# Shaping an antibody interface against the DnaJC21 J domain

Target, the J domain of human DnaJ homolog subfamily C member 21: CHYEALGVRRDASEEELKKAYRKLALKWHPDKNLDNAAEAAEQFKLIQAAYDVLSDPQERAWYDNHR

Starting antibody Fv: VH: EVQLVQSGAEVKKPGSSVKVSCKASGGSFDDYAFSWVRQAPGQGLEWMGGIAPFFGTTNYAQKFQGRVTITADESTSTAYMELSSLRSEDTAVYYCARADTLLLEGLDSWGQGTLVTVSS VL: NFMLTQPHSVSESPGKTVTISCTRSSGNIGSVLVYWYQQRPGSAPTTVIYRDNKRPSGVPDRFSGSIDSSSNSASLTISGLKTEDEADYYCQSYDASTYLLVFGGGTKLTVL

The site is mostly helical. Target Y21, A25, L26, P30 and F44 offer nonpolar surface, together with the loop residue H29. Target K18 and R22 supply positive charge, while a stretch running through A38, A41, E42, K45, Q48 and D52 mixes small, polar and charged side chains.

Antibody residues are labelled heavy or light, and numbering is sequential along each chain. All structures and effects here are computed predictions, and none has been confirmed by experiment. The starting design, which has no reliable modelled pose, serves as the first lead.

## The CDR-H3 and CDR-L3 loops

The first mutant changes L to I at heavy position 103, in CDR-H3, and the predicted effect is strongly positive. The complex now takes a defined pose, with heavy I103 resting on target P30 and F44. Leucine and isoleucine are the same size, but isoleucine branches closer to the backbone, which may help shape the loop against these two rings. This mutant becomes the current lead.

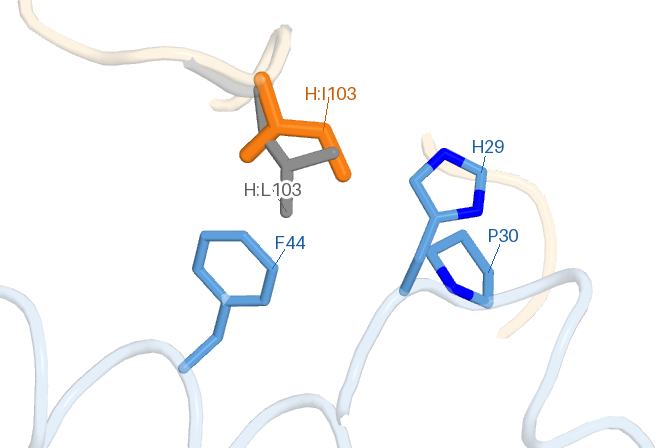
Heavy L to I at position 103 near target H29, P30 and F44, with the old side chain gray, the new one orange and target residues blue. Only one of the repeated predictions is pictured each time, with dashes for its possible hydrogen bonds; a bond that most other predictions lack is treated as absent in the text.

Changing Y to I at light position 99, in CDR-L3, has a strongly negative predicted effect. Light Y99 lies against target P30 in the current lead, whereas the mutant cannot be placed with confidence. Aromatic rings stack well on proline, and isoleucine probably cannot replace that flat face. The tyrosine stays.

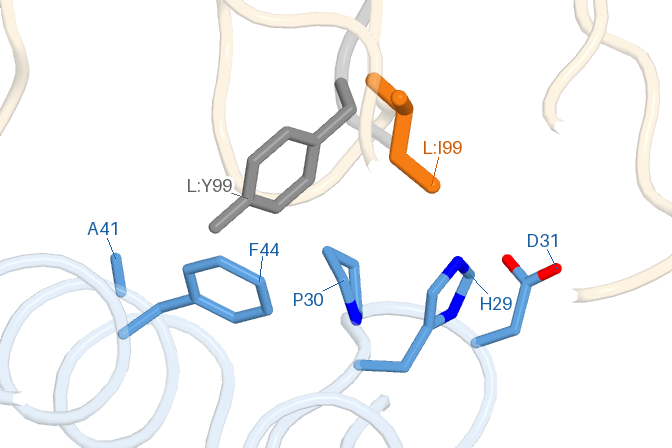
Light Y to I at position 99, with target H29, P30, D31, A41 and F44.

For L to F at heavy position 102, in CDR-H3, the predicted effect is large and negative. Heavy L102 contacts target Y21, but with phenylalanine no dependable pose remains. Although two aromatic rings can pair favorably, this space may be too tight for a larger, rigid side chain. The substitution is dropped.

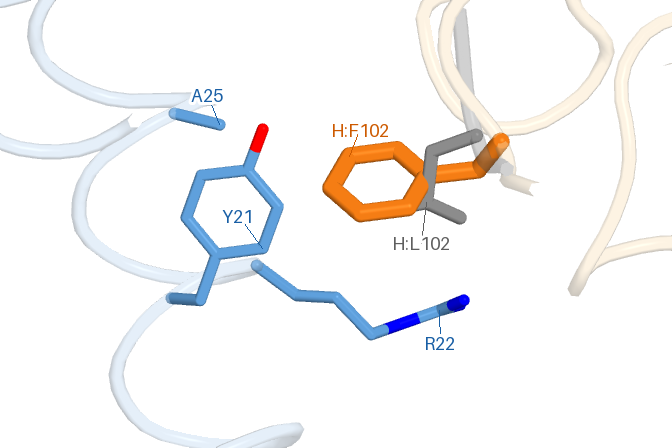
Heavy L to F at position 102, with the old binder laid onto the new pose beside target Y21, R22 and A25.

## The CDR-H2, CDR-L1 and CDR-H1 loops

A substitution of F to D at heavy position 54, in CDR-H2, gives a strongly negative predicted effect. Heavy F54 covers target R22 and L26, and the aspartate mutant has no settled pose. An acid could in principle pair with arginine, but nonpolar contact with the leucine and the arginine's stem appears to matter more. The current lead is unchanged.

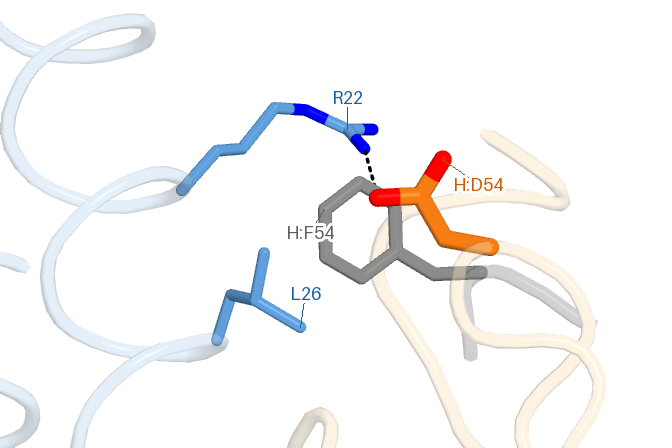
Heavy F to D at position 54, beside target R22 and L26.

With F to Y at heavy position 54, the predicted effect is again strongly negative. Tyrosine keeps the contact with target R22 but loses L26, and neighboring heavy F55 comes away from target F44. One added hydroxyl seems enough to disturb the seating of both rings, so heavy F54 is retained.

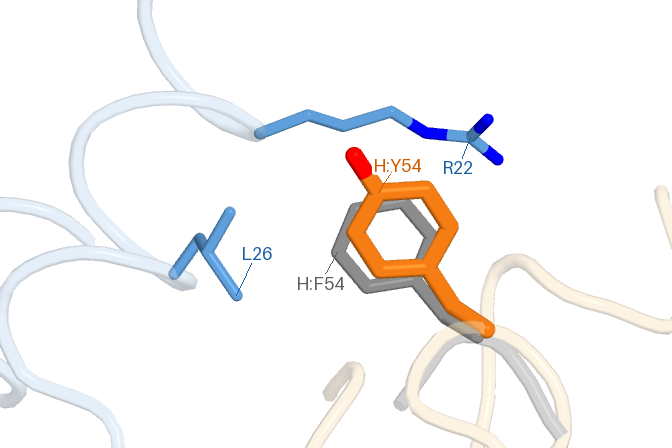
Heavy F to Y at position 54, beside target R22 and L26.

Replacing S with I at light position 31, in CDR-L1, has a positive predicted effect. The serine only grazes target A41, E42 and K45. Isoleucine packs against target A38 and E42 and makes a backbone hydrogen bond to K45. Even charged residues have carbon stems, and the larger nonpolar side chain probably takes advantage of that surface. Light I31 joins the current lead.

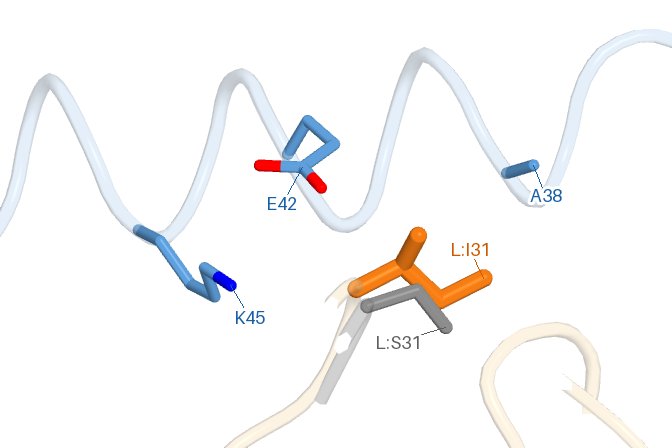
Light S to I at position 31, with target A38, E42 and K45.

The next mutant combines D to Y at heavy position 31, in CDR-H1, with G to E at light position 30 and I to K at light position 31. Its predicted effect is strongly negative. In the current lead, heavy D31 forms salt bridges with target K18 and R22, both light residues hydrogen-bond through their backbones to target K45, and light I31 adds packing. The mutant's placement is uncertain. Lost charge pairing is a plausible cause, but the three substitutions cannot be separated, and none is kept.

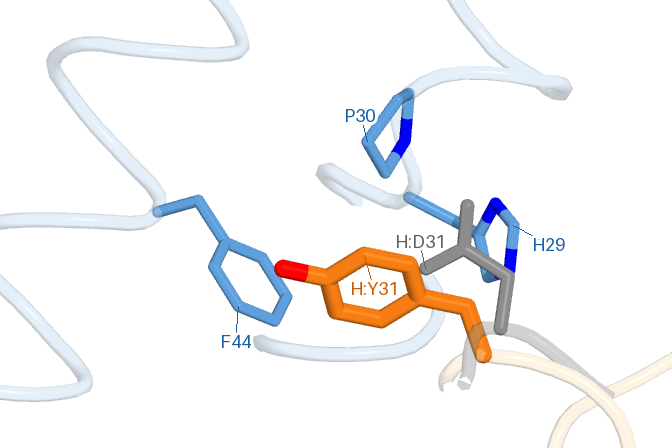
Heavy D to Y at position 31, with the old binder laid onto the new pose and target H29, P30 and F44 drawn.

When the substitution is F to Y at heavy position 55, in CDR-H2, the predicted effect is negative by a wide margin. Heavy F55 touches target A25, L26, H29 and F44. Tyrosine keeps the first three and hydrogen-bonds to the backbone of target A25, but loses F44. Meanwhile heavy L102 gains target A25 and F44, and heavy I103 loses target P30. The new contacts apparently fail to repay the disturbed packing, and heavy F55 stays.

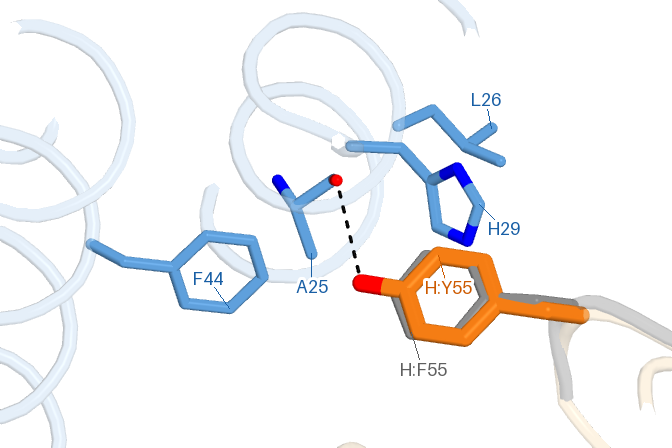
Heavy F to Y at position 55, among target A25, L26, H29 and F44.

## CDR-H3 beside target Y21 and Q48

Changing T to G at heavy position 101 has an essentially neutral predicted effect. Threonine rests on target Q48, while glycine only brushes Y21 and Q48. Heavy L102 gains a backbone hydrogen bond to target Y21, but heavy D100 approaches the like-charged target D52. Light R51 shifts its packing from target Q48 to D52, and light I31 loses target E42. These gains and losses may cancel, and the current lead stands.

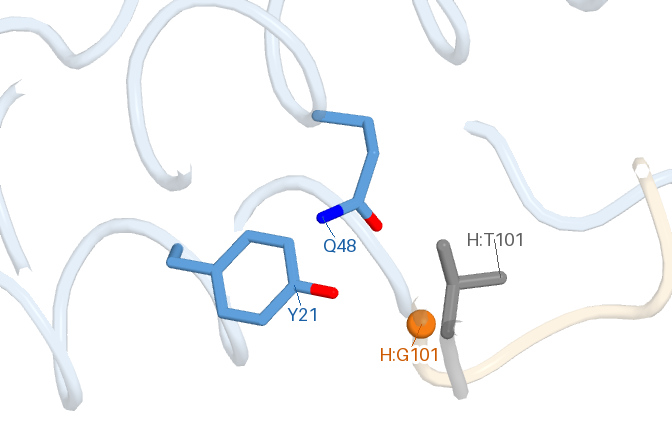
Heavy T to G at position 101, with target Y21 and Q48.

Three heavy substitutions come together next: T to S at position 101, L to I at position 102 and E to W at position 105. The predicted effect is positive. Heavy S101 trades packing on target Q48 for a hydrogen bond, and heavy I102 reaches target F44 as well as Y21. Where heavy E105 scarcely met target F44, tryptophan spreads across F44, K45 and Q48. Its broad ring is an appealing explanation, though this mutant supports only the trio as a whole. All three enter the current lead.

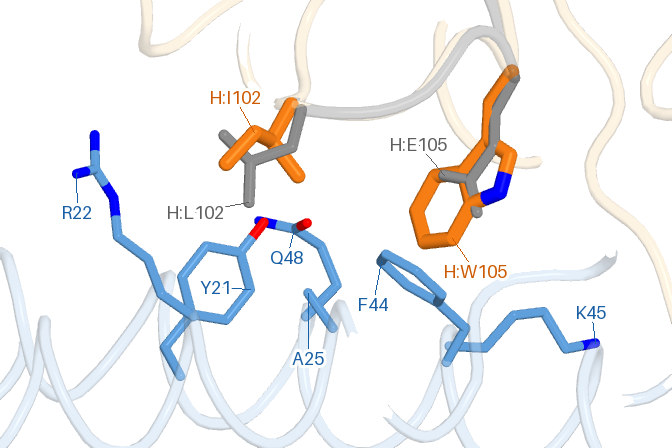
Heavy L to I at position 102 and E to W at position 105, with target Y21, R22, A25, F44, K45 and Q48.

## Both chains around target F44 and K45

One mutant restores three starting residues, with I to L at heavy position 103, W to E at heavy position 105 and I to S at light position 31. The predicted effect is strongly negative. Heavy L103 holds target F44 but not P30, while heavy E105 and light S31 make only glancing contacts. Heavy F55 also loses target F44, and heavy S101 exchanges its hydrogen bond to target Q48 for packing. Thinner nonpolar coverage probably explains the decline, and the mutant is set aside.

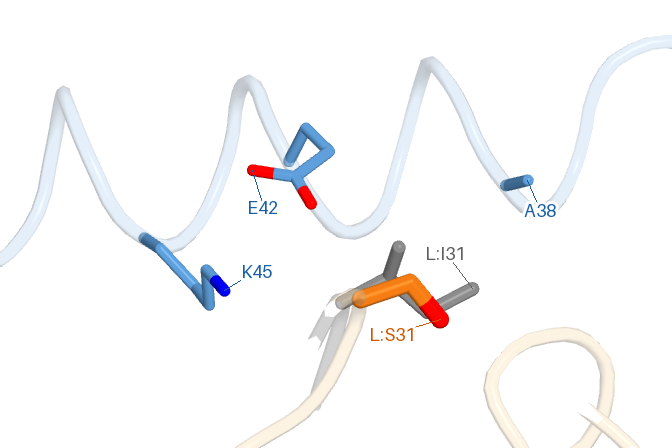
Light I to S at position 31, with target A38, E42 and K45.

Combining F to V at heavy position 54, I to R at light position 31 and V to E at light position 32 yields a large negative predicted effect. Heavy V54 hardly reaches target R22 and misses L26. Light R31 keeps target A38 and the backbone bond to K45 but loses E42, and light E32 lacks even valine's faint contact with target K45. Heavy F55 loses target F44, and light G30 its bond to target K45. New hydrogen bonds from light Y99 to target P30 and D31 evidently do not compensate, so nothing is carried forward.

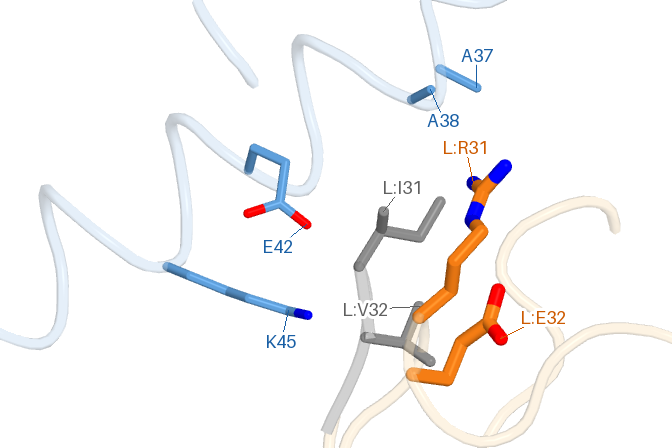
Light I to R at position 31 and V to E at position 32, with target A37, A38, E42 and K45.

For A to S at heavy position 52, W to E at heavy position 105 and I to S at light position 31, the predicted effect is strongly negative. Heavy position 52, in CDR-H2, has no consistent target contact with either residue. The other two positions give up their firm contacts along target A38 to Q48, and heavy S101 again loses its hydrogen bond. These losses likely matter even with heavy I103 present, although an indirect effect of heavy S52 cannot be excluded. The current lead is kept.

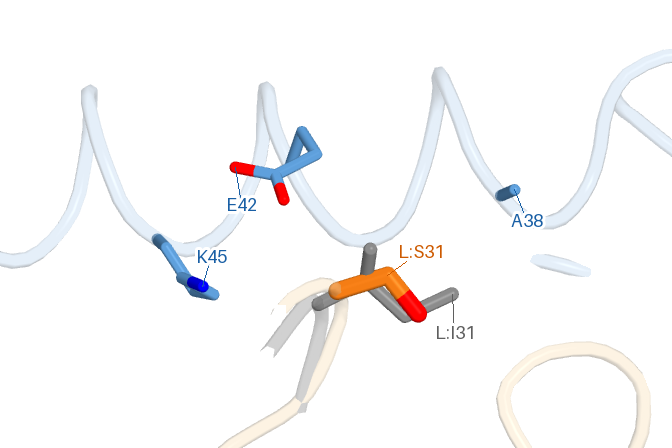
Light I to S at position 31 in this mutant, beside target A38, E42 and K45.

Another mutant carries I to L at heavy position 103, W to Q at heavy position 105 and I to Y at light position 31. Here the predicted effect is negative. Heavy L103 and light Y31 preserve their predecessors' contacts, but heavy Q105 retains only target F44. Heavy F55 loses target F44, while heavy I102 gains a backbone hydrogen bond to target Y21. The surviving packing may explain why the decline is smaller than in the two mutants that restore heavy E105 and light S31. This set is also dropped.

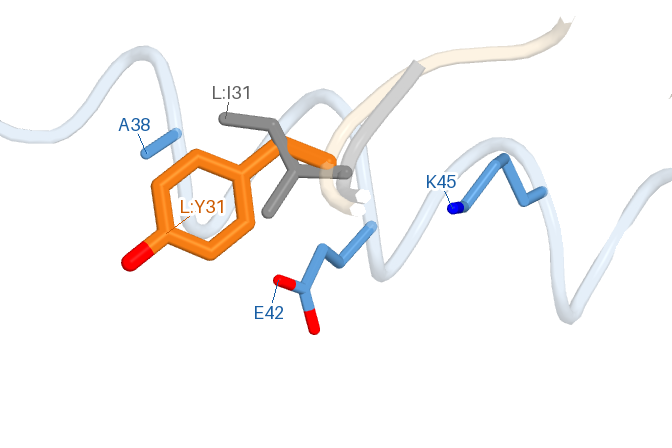
Light I to Y at position 31, with target A38, E42 and K45.

Together, I to L at heavy position 102, W to Q at heavy position 105 and Y to G at light position 99 have a strongly negative predicted effect. Heavy L102 keeps only target Y21, heavy Q105 merely skims target F44, and light G99 no longer reaches target P30. Heavy F55 loses target F44, heavy I103 loses target P30, and light I31 loses its bond to target K45. The spread of losses suggests that the loops support one another. The current lead remains.

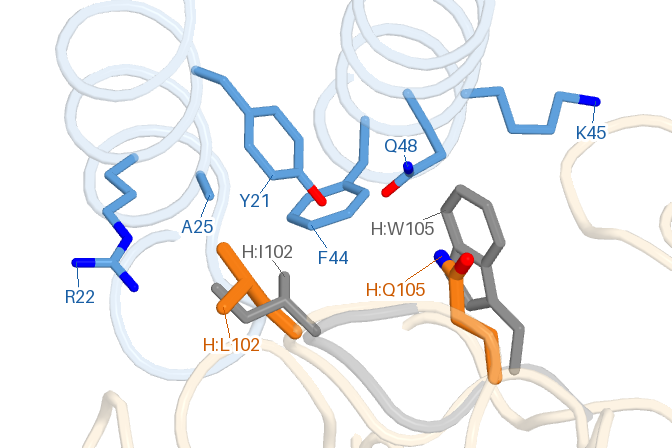
Heavy I to L at position 102 and W to Q at position 105, with target Y21, R22, A25, F44, K45 and Q48.

With I to W at heavy position 103, V to Y at light position 32 and R to Y at light position 51, in CDR-L2, the predicted effect is large and negative. In the current lead, heavy I103 sits on target P30 and F44, light V32 grazes target K45, and light R51 lies against target Q48 and forms a salt bridge with D52. The mutant has no trustworthy pose, so its contacts cannot identify a cause. Crowding and the loss of the charge pair are both possible, and the substitutions are discarded.

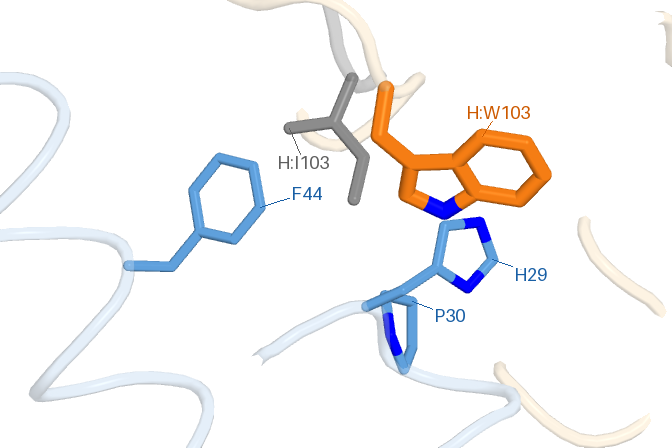
Heavy I to W at position 103, near target H29, P30 and F44.

## The whole interface

The best design carries heavy S101, I102, I103 and W105 together with light I31. Relative to the start, their combined predicted effect is strongly positive, and the interface is modelled with confidence.

Final antibody Fv: VH: EVQLVQSGAEVKKPGSSVKVSCKASGGSFDDYAFSWVRQAPGQGLEWMGGIAPFFGTTNYAQKFQGRVTITADESTSTAYMELSSLRSEDTAVYYCARADSIILWGLDSWGQGTLVTVSS VL: NFMLTQPHSVSESPGKTVTISCTRSSGNIGIVLVYWYQQRPGSAPTTVIYRDNKRPSGVPDRFSGSIDSSSNSASLTISGLKTEDEADYYCQSYDASTYLLVFGGGTKLTVL

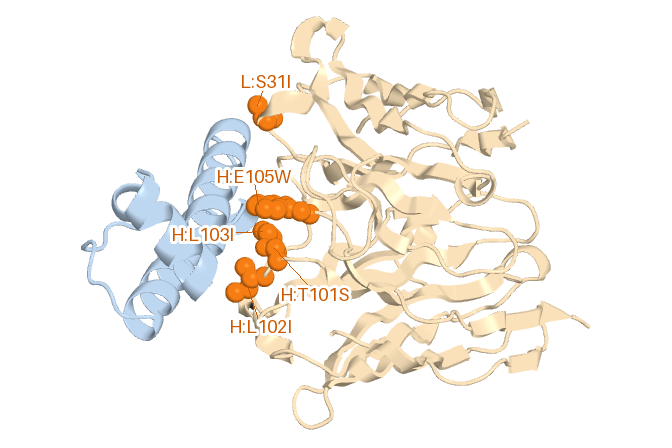
The final complex, with the target pale blue, the binder pale orange and side chains that differ from the start shown as orange spheres.

The predictions favor closely fitted nonpolar packing around target F44 and P30. Single substitutions support isoleucine at heavy 103, phenylalanine at heavy 54 and 55, and tyrosine at light 99, as well as isoleucine over serine at light 31, against target A38 and E42. Support is collective for a small hydrogen-bonding residue at heavy 101, a branched aliphatic residue at heavy 102 and a broad tryptophan ring at heavy 105. Heavy D31 pairs with target K18 and R22, and light R51 with target D52, although neither is varied alone.

The predictions disfavor hydroxyls on the CDR-H2 rings, an acid at heavy 54 and phenylalanine at heavy 102. Combinations that shrink heavy 105 or enlarge heavy 103 also fare poorly. On this surface, an added hydrogen bond is not expected to make up for lost packing around target F44.